Client: The target is an ABM domain-containing protein from Actinomycetota: MSRVMIRYKVKPDQLERNVELLNAFFEELNSVRPDGLRYAAFQLEDKVTFVHFVDAKNGPGSFARLETFQRYRSTIAERCEEPPATTMLHEVGSFGFD

My starting design is an 85-residue minibinder: DEDLDAIFLIAIFQPNKGSLDMIKKLSESIASKSSSSAAAEIRKKFSAYEKVVKKFKDSDIESFEKVVDAADELYSAMKKALKSQ

Predicted complex (target, then binder):
Amino acid sequence: MSRVMIRYKVKPDQLERNVELLNAFFEELNSVRPDGLRYAAFQLEDKVTFVHFVDAKNGPGSFARLETFQRYRSTIAERCEEPPATTMLHEVGSFGFD
Amino acid sequence: DEDLDAIFLIAIFQPNKGSLDMIKKLSESIASKSSSSAAAEIRKKFSAYEKVVKKFKDSDIESFEKVVDAADELYSAMKKALKSQ
């Protein structure tokens, strides 16, 4: 299964805002429940680094049109100390993911 | 097929020259193995996608919406063509 990983670091004073925007996005995702989408966001132990894992089998529109995604994304450059980097992942194996 | 999904995710998260070049290469690879009508559709959708990506600005929500719409149409055309191969 191919996925992408997105990694970025937020400015410390933007941490709360980044989490708030992500919470709104995941609230909308859980309401809309787009088919074929797997999206997870993790905050690393340093608190300022975020890693997202995304797989979208039905194309980019499944989440990208959501109002909360557009709000989250439109200001992400302003929030970041290190800008987002997107990396293709080729699955070597997985267990317990459904 | 997995490369198709992942490359379009990269394109949505980073709609820039790099991801545009990745989409161009993939779309031509699929079009070259397709019927003439499918290839024409893919090339038409890529041209539209290229135009909106070149006008895209990070803070401009409307420009992002245009990228998403064009990407979705191109993705659908390419996926349909792959299923026919």

Where does it sit?

Consultant: Binder helix 1 lies against target strand residues, including Val4, Val54, Thr86 and Met88. Binder helix 4 follows the target's loop and helices from Lys57 to Ser74. All structures and outcomes here are computed, and none is backed by experiment.

Client: Say whether p.Ile7Tyr/p.Ile12Leu/p.Ala71Met hurts or helps binding. Ile7 touches target Met88, while Ile12 meets target Pro60 and Ala71 grazes it.

Consultant: Neither, by prediction, so the parent sequence, our best so far, stays. Tyr7 keeps target Met88, Met71 rests on target Pro60, and Leu12 adds target Phe63 and Ala64. Lost contacts at binder Glu2 and Glu65 may offset this.

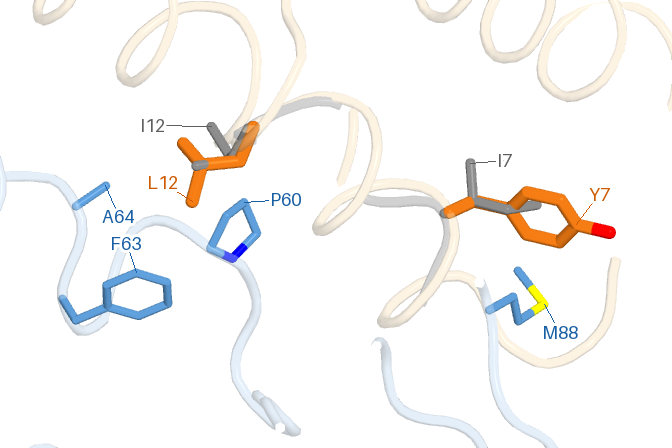
Binder p.Ile12Leu and p.Ile7Tyr, old side chains gray and new ones orange, with target Pro60, Phe63, Ala64 and Met88 in blue. Each close-up shows one of several predicted models, with close polar atoms joined by dashes; some don't hold up in repeat predictions, and the text doesn't count them.

Client: Is p.Asp5Val/p.Ile61Asn/p.Val68Met a gain-of-affinity mutant? Asp5 sits near the target's like-charged Asp55, Ile61 touches its Ser74, and Val68 its Ala64 and Arg65.

Consultant: No, predicted affinity is about unchanged. Val5 removes the like-charge pairing, Asn61 hydrogen-bonds to target Arg73, and Met68 keeps the same partners. Binder Asp72 loses its bond to target Gly61, perhaps cancelling any gain.

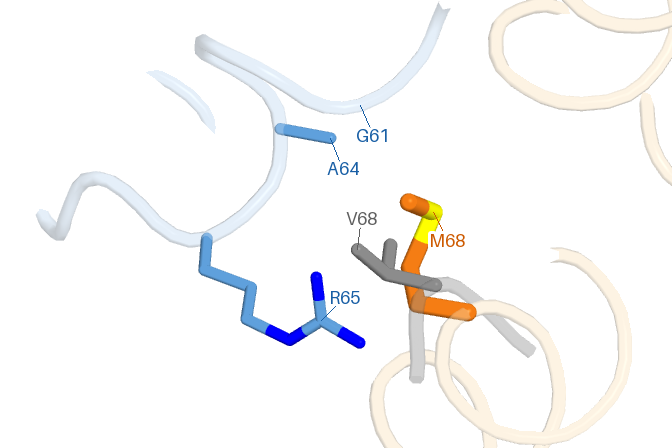
Binder p.Val68Met with target Gly61, Ala64 and Arg65.

Client: Tell me whether p.Gln14Pro/p.Leu20Pro/p.Asp72Ala affects binding. Gln14 hydrogen-bonds to target Pro84 and Thr86, Leu20 has no lasting target contact, and Asp72 bonds to the target's Gly61 backbone and forms a salt bridge with its Arg65.

Consultant: It seems to: predicted binding weakens sharply. None of the new residues holds the target. Losing polar anchors at both 14 and 72 is a likely cause, and proline could also distort binder helix 2.

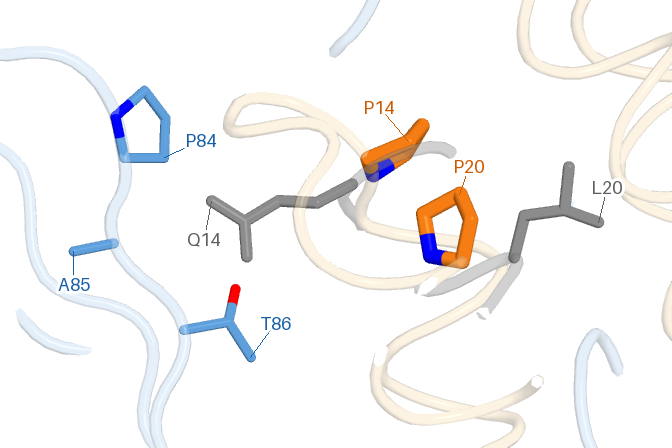
Binder p.Gln14Pro and p.Leu20Pro with target Pro84, Ala85 and Thr86.

Client: Does p.Ala6Asp/p.Ile12Leu/p.Ala48Glu weaken binding? Ala6 touches target Met88, Ile12 touches target Pro60, and Ala48 is off the interface.

Consultant: Yes, in the model it does. Asp6 gains hydrogen bonds to target Ser2 and Arg3, Leu12 again adds target Phe63 and Ala64, and Glu48 stays clear. The contacts don't explain the decline, though putting a charge against hydrophobic target Met88 may be costly.

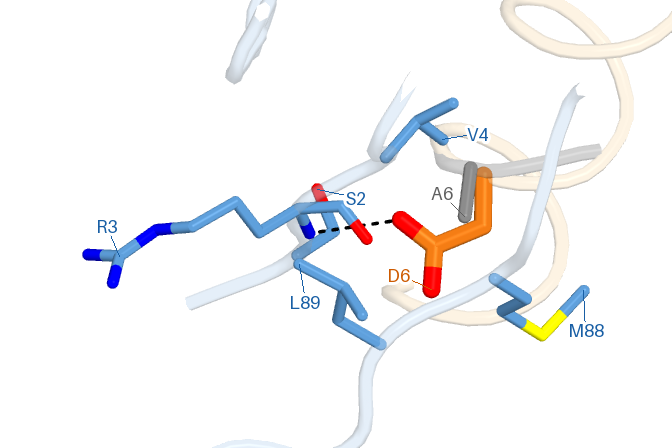
Binder p.Ala6Asp with target Ser2, Arg3, Val4, Met88 and Leu89.

Client: Does p.Asp58Gly/p.Asp69Ala/p.Asp72Ala undermine what the parent sequence does well? Asp58 pairs with target Arg73, and Asp69 and Asp72 with target Arg65.

Consultant: Yes, it is predicted to undermine it badly. All those salt bridges vanish, and Ala72 merely rests on target Pro60. New backbone bonds form to target Arg73 and Ser74, but apparently cannot make up for leaving the arginines without acidic partners.

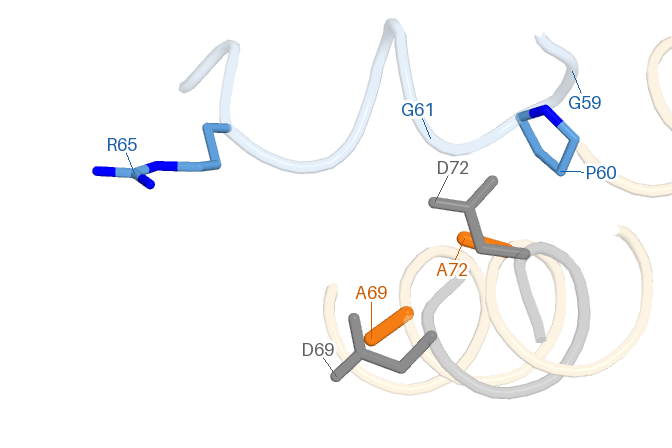
Binder p.Asp72Ala and p.Asp69Ala with target Gly59, Pro60, Gly61 and Arg65.

Client: Say whether p.Asp3Leu/p.Phe8Tyr/p.Asp72Gln hurts or helps. Asp3 skims target Ser2, Met88 and His90, Phe8 touches target Pro60, and Asp72 holds target Gly61 and Arg65.

Consultant: It hurts predicted binding greatly. Leu3 meets target Met88, and Tyr8 adds target Gly59. Gln72 still hydrogen-bonds to target Arg65, but loses both the charge pairing and the Gly61 bond. That suggests a neutral amide is a poor stand-in, though the other mutations may contribute.

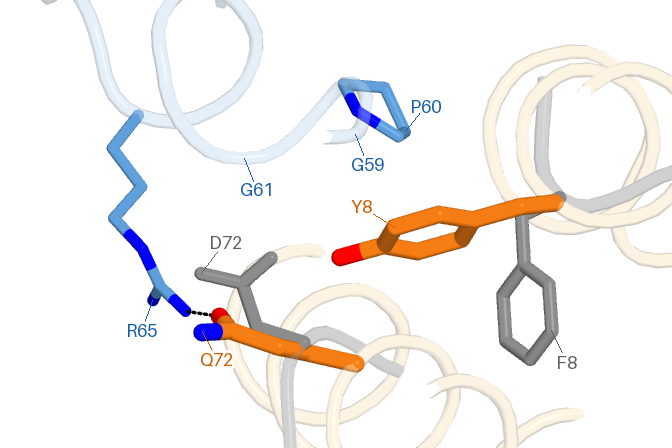
Binder p.Asp72Gln and p.Phe8Tyr with target Gly59, Pro60, Gly61 and Arg65.

Client: Is p.Glu2Leu/p.Phe64Leu/p.Tyr75Phe a gain-of-affinity mutant? Glu2 bonds to target Met1, and Phe64 lies against target Ala64, Phe69, Gln70 and Arg73. Tyr75 bonds to the target's Lys57 backbone and covers the adjoining loop.

Consultant: No, it greatly reduces computed affinity. The binder shifts, Leu2 and Phe75 lose hold, and Leu64 gives up target Ala64 and Phe69 while gaining Ser74. The missing hydroxyl at 75 and missing ring at 64 are both plausible causes.

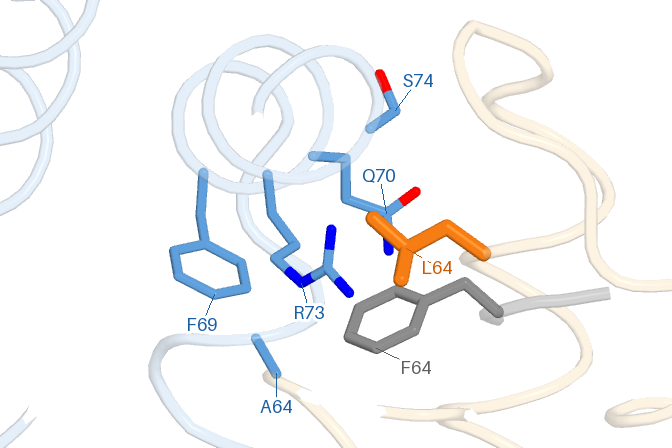
Binder p.Phe64Leu with target Ala64, Phe69, Gln70, Arg73 and Ser74.

Client: Tell me whether p.Phe13Trp/p.Gln14Glu/p.Ser59Asn affects binding. Phe13 sits among target Ile6, Tyr39, Val54, Phe63 and Phe69, Gln14 bonds to target Pro84 and Thr86, and Ser59 brushes target Ser74.

Consultant: It seems to: predicted binding improves, and this mutant becomes the parent sequence. Trp13 keeps target Ile6 and Phe69 and now reaches His52, Tyr72, Arg73, Ile76 and Pro84, with its backbone bonding to Arg73. Glu14 retains target Thr86, and Asn59 makes a backbone bond with target Ser74. The larger ring probably fills the pocket better, but the mutations share the credit.

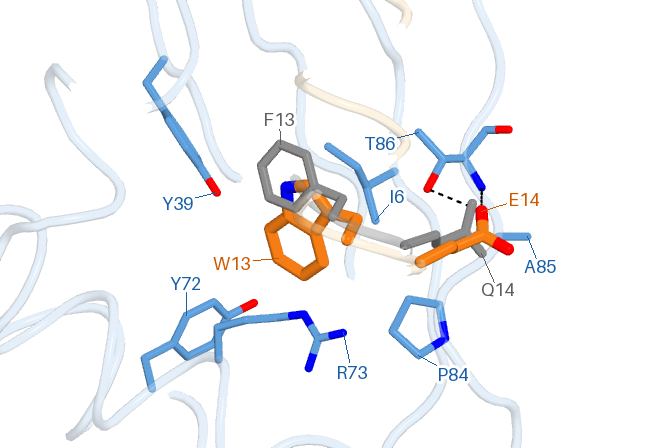
Binder p.Phe13Trp and p.Gln14Glu with target Ile6, Tyr39, Tyr72, Arg73, Pro84, Ala85 and Thr86.

Client: Does p.Glu2Leu/p.Asp3His/p.Ile10Thr weaken binding? Glu2 and Asp3 now only skim the target around its Ser2, and Ile10 touches its Thr86.

Consultant: No, predicted binding looks unaffected. Leu2 has no lasting contact, His3 stays marginal, and Thr10, branched like isoleucine, keeps target Thr86. The binder's tip seems tolerant, which points toward positions 64 and 75 in the earlier mutant carrying Leu2.

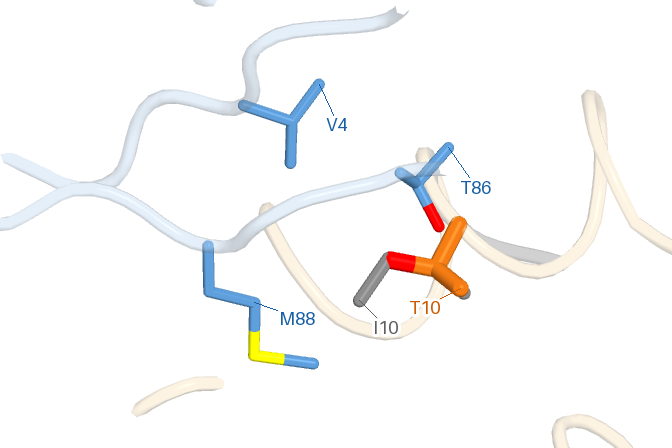
Binder p.Ile10Thr with target Val4, Thr86 and Met88.

Client: Does p.Asp3Ser/p.Ile7Leu/p.Tyr75Asp undermine the parent sequence? Asp3 and Ile7 graze target Met88, while Tyr75 lies along the target's loop, bonding to its Lys57 and Gly59 backbones.

Consultant: Yes, the prediction is weaker. Ser3 remains peripheral and Leu7 settles against target Met88, but Asp75 hardly reaches the loop, and binder Lys79 loses its bond to target Lys57. Aspartate is probably too short to replace a ring tipped with a hydroxyl.

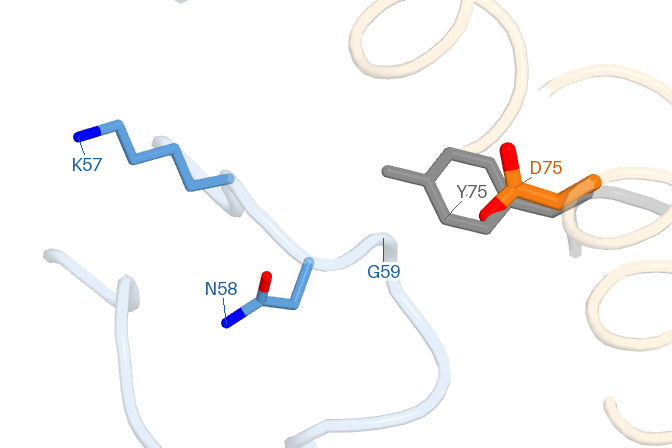
Binder p.Tyr75Asp with target Lys57, Asn58 and Gly59.

Client: Say whether p.Trp13Ala/p.Glu14Phe/p.Asn59Asp hurts or helps. Trp13 fills the pocket by target Ile6 and Phe69, Glu14 bonds to target Thr86, and Asn59 to target Ser74.

Consultant: It hurts severely in the model. Ala13 and Asp59 have no lasting contacts, and Phe14 touches target Pro84 and Thr86 without hydrogen bonding. Emptying the hydrophobic pocket is probably a major cost, alongside the lost bonds.

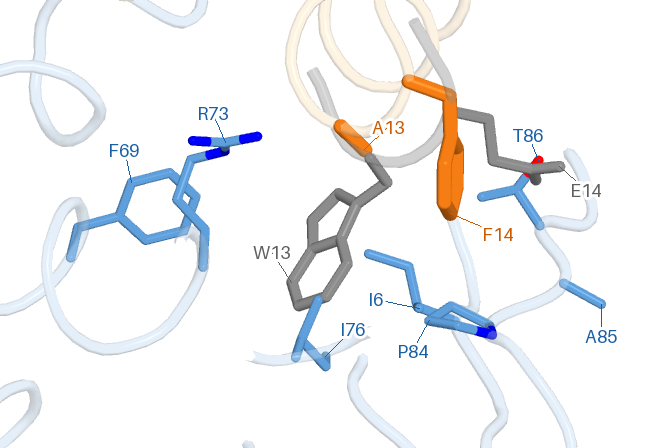
Binder p.Trp13Ala and p.Glu14Phe with target Ile6, Phe69, Arg73, Ile76, Pro84, Ala85 and Thr86.

Client: Is p.Leu9Ile/p.Asp58Glu/p.Glu65Ser a gain-of-affinity mutant? Leu9 touches target Val4, Val54, Ala56, Pro60 and Phe63. Asp58 now touches only target Ala77, and Glu65 meets target Gln70.

Consultant: Yes, predicted affinity improves, making this the parent sequence. Glu58 restores the salt bridge to target Arg73, plausibly through its longer reach. Ile9 trades target Pro60 for Asp55, binder Ile10 gains target Val4 and Met88, and Ser65 only brushes target Gln70. No single mutation can be credited.

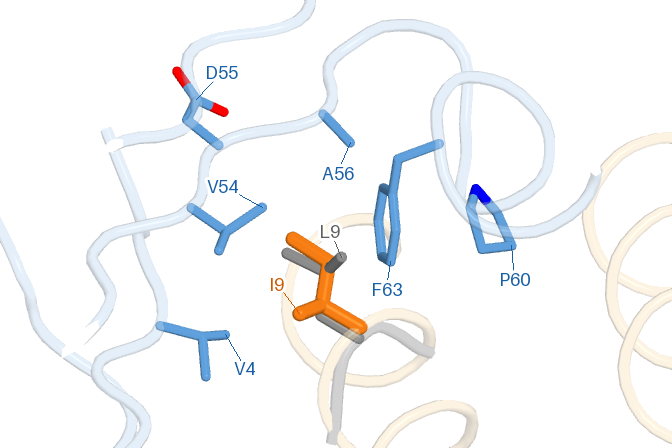
Binder p.Leu9Ile with target Val4, Val54, Asp55, Ala56, Pro60 and Phe63.

Client: Tell me whether p.Glu2Ala/p.Phe8Tyr/p.Val68Arg affects binding. Glu2 bonds to target Met1, Phe8 touches target Pro60, and Val68 touches target Ala64 and Arg65.

Consultant: It seems to: modelled binding weakens. Ala2 loses the bond, and Tyr8 again adds target Gly59. Arg68 hydrogen-bonds to target Gln70 but puts positive charge beside target Arg65. Repulsion is a reasonable suspect, since neutral methionine was tolerated there, though Tyr8 also appeared in an earlier weaker mutant.

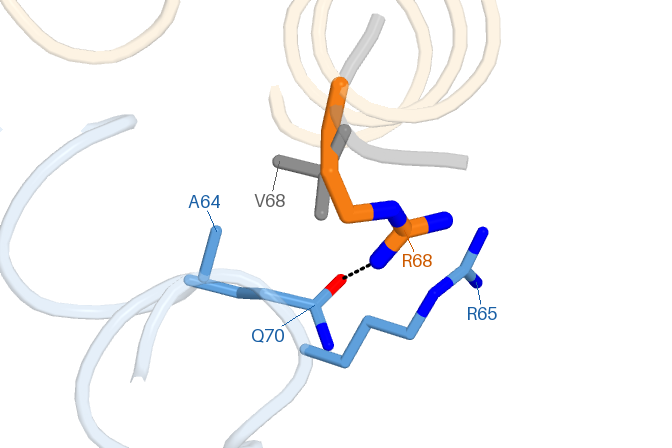
Binder p.Val68Arg with target Ala64, Arg65 and Gln70.

Client: Does p.Phe56Tyr/p.Glu58Ile/p.Asp72Ser weaken binding? Phe56 grazes target Arg73, Glu58 pairs with it, and Asp72 holds target Gly61 and Arg65.

Consultant: Yes, it is expected to. Tyr56 stays marginal, Ile58 keeps only target Ala77, and Ser72 scarcely reaches its partners. Each arginine loses a salt bridge, which likely explains the drop.

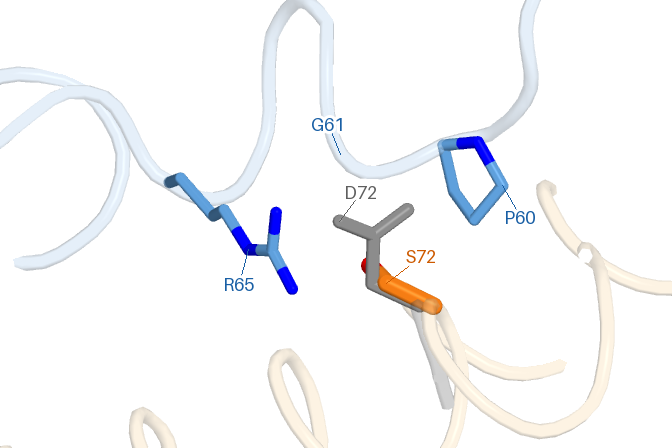
Binder p.Asp72Ser with target Pro60, Gly61 and Arg65.

Client: Does p.Glu2Arg/p.Ile9Val/p.Ile61Ala undermine the parent sequence? Glu2 bonds to target Met1, Ile9 covers the patch around target Val54, and Ile61 touches target Gln70, Arg71 and Ser74.

Consultant: No, it keeps pace in the predictions. Arg2 lets go and Ala61 only brushes target Ser74, so those contacts look dispensable. Val9 retains target Val4, Val54 and Phe63, apparently the hydrophobic partners that matter.

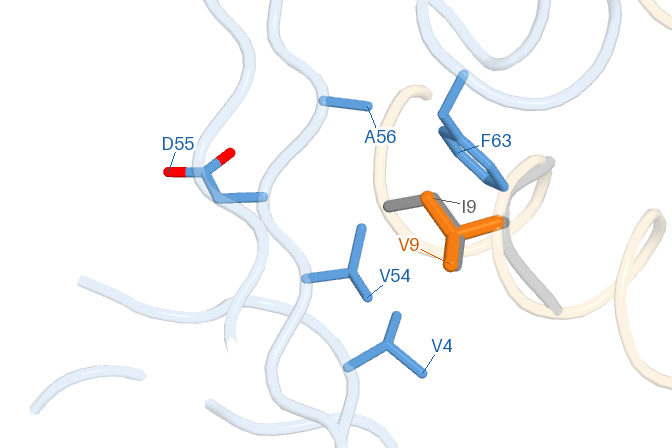
Binder p.Ile9Val with target Val4, Val54, Asp55, Ala56 and Phe63.

Client: Say whether p.Ile12Val/p.Phe56Val/p.Asp69Asn hurts or helps. Ile12 touches target Pro60, Phe63, Ala64 and Phe69, Phe56 grazes target Arg73, and Asp69 pairs with target Arg65.

Consultant: Neither, by prediction. Val12 loses only target Phe69, and Val56 drops a faint contact. Asn69 hydrogen-bonds to target Arg65, which may suffice while binder Asp72 supplies the charge.

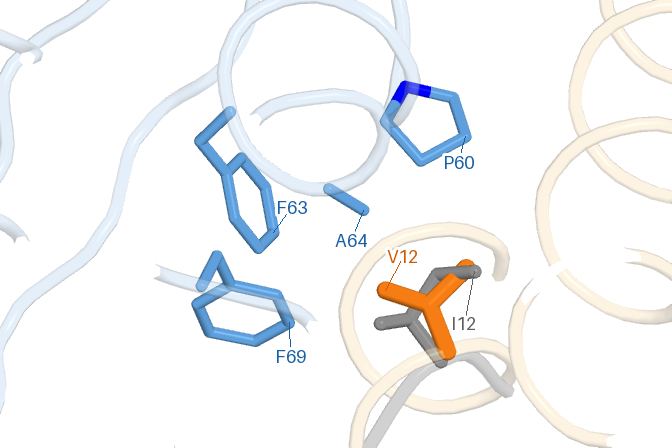
Binder p.Ile12Val with target Pro60, Phe63, Ala64 and Phe69.

Client: Which design is best overall?

Consultant: The one carrying p.Leu9Ile/p.Phe13Trp/p.Gln14Glu/p.Asp58Glu/p.Ser59Asn/p.Glu65Ser. Its interface is confidently modelled, and it is predicted to bind far better than the start: DEDLDAIFIIAIWEPNKGSLDMIKKLSESIASKSSSSAAAEIRKKFSAYEKVVKKFKENDIESFSKVVDAADELYSAMKKALKSQ

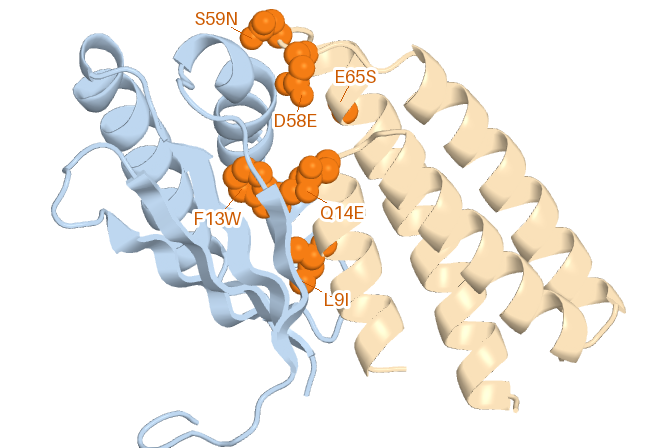
The final complex, with the target pale blue, the binder pale orange and side chains that differ from the start as orange spheres.

Client: What does this target want from a binder?

Consultant: The predictions favor tryptophan at binder position 13, in the pocket lined by target Ile6, Phe69, Tyr72 and Ile76, supported by aliphatic residues at 9 and 12 and phenylalanine at 64. Binder Glu14 should hydrogen-bond to target Thr86, Asn59 should keep its backbone against target Ser74, and Tyr75 should bond to the target's Lys57 loop. The target's arginines favor acids: binder Glu58 for Arg73 and Asp72 for Arg65. Every mutant replacing Asp72 or Tyr75 fares worse, while binder positions 2, 56 and 61 look forgiving.

The predictions argue against emptying the pocket, stripping those acids, positive charge at binder 68 and, more tentatively, an acid at 6 or proline at 14 or 20. Since mutations always come in groups, each preference remains an inference.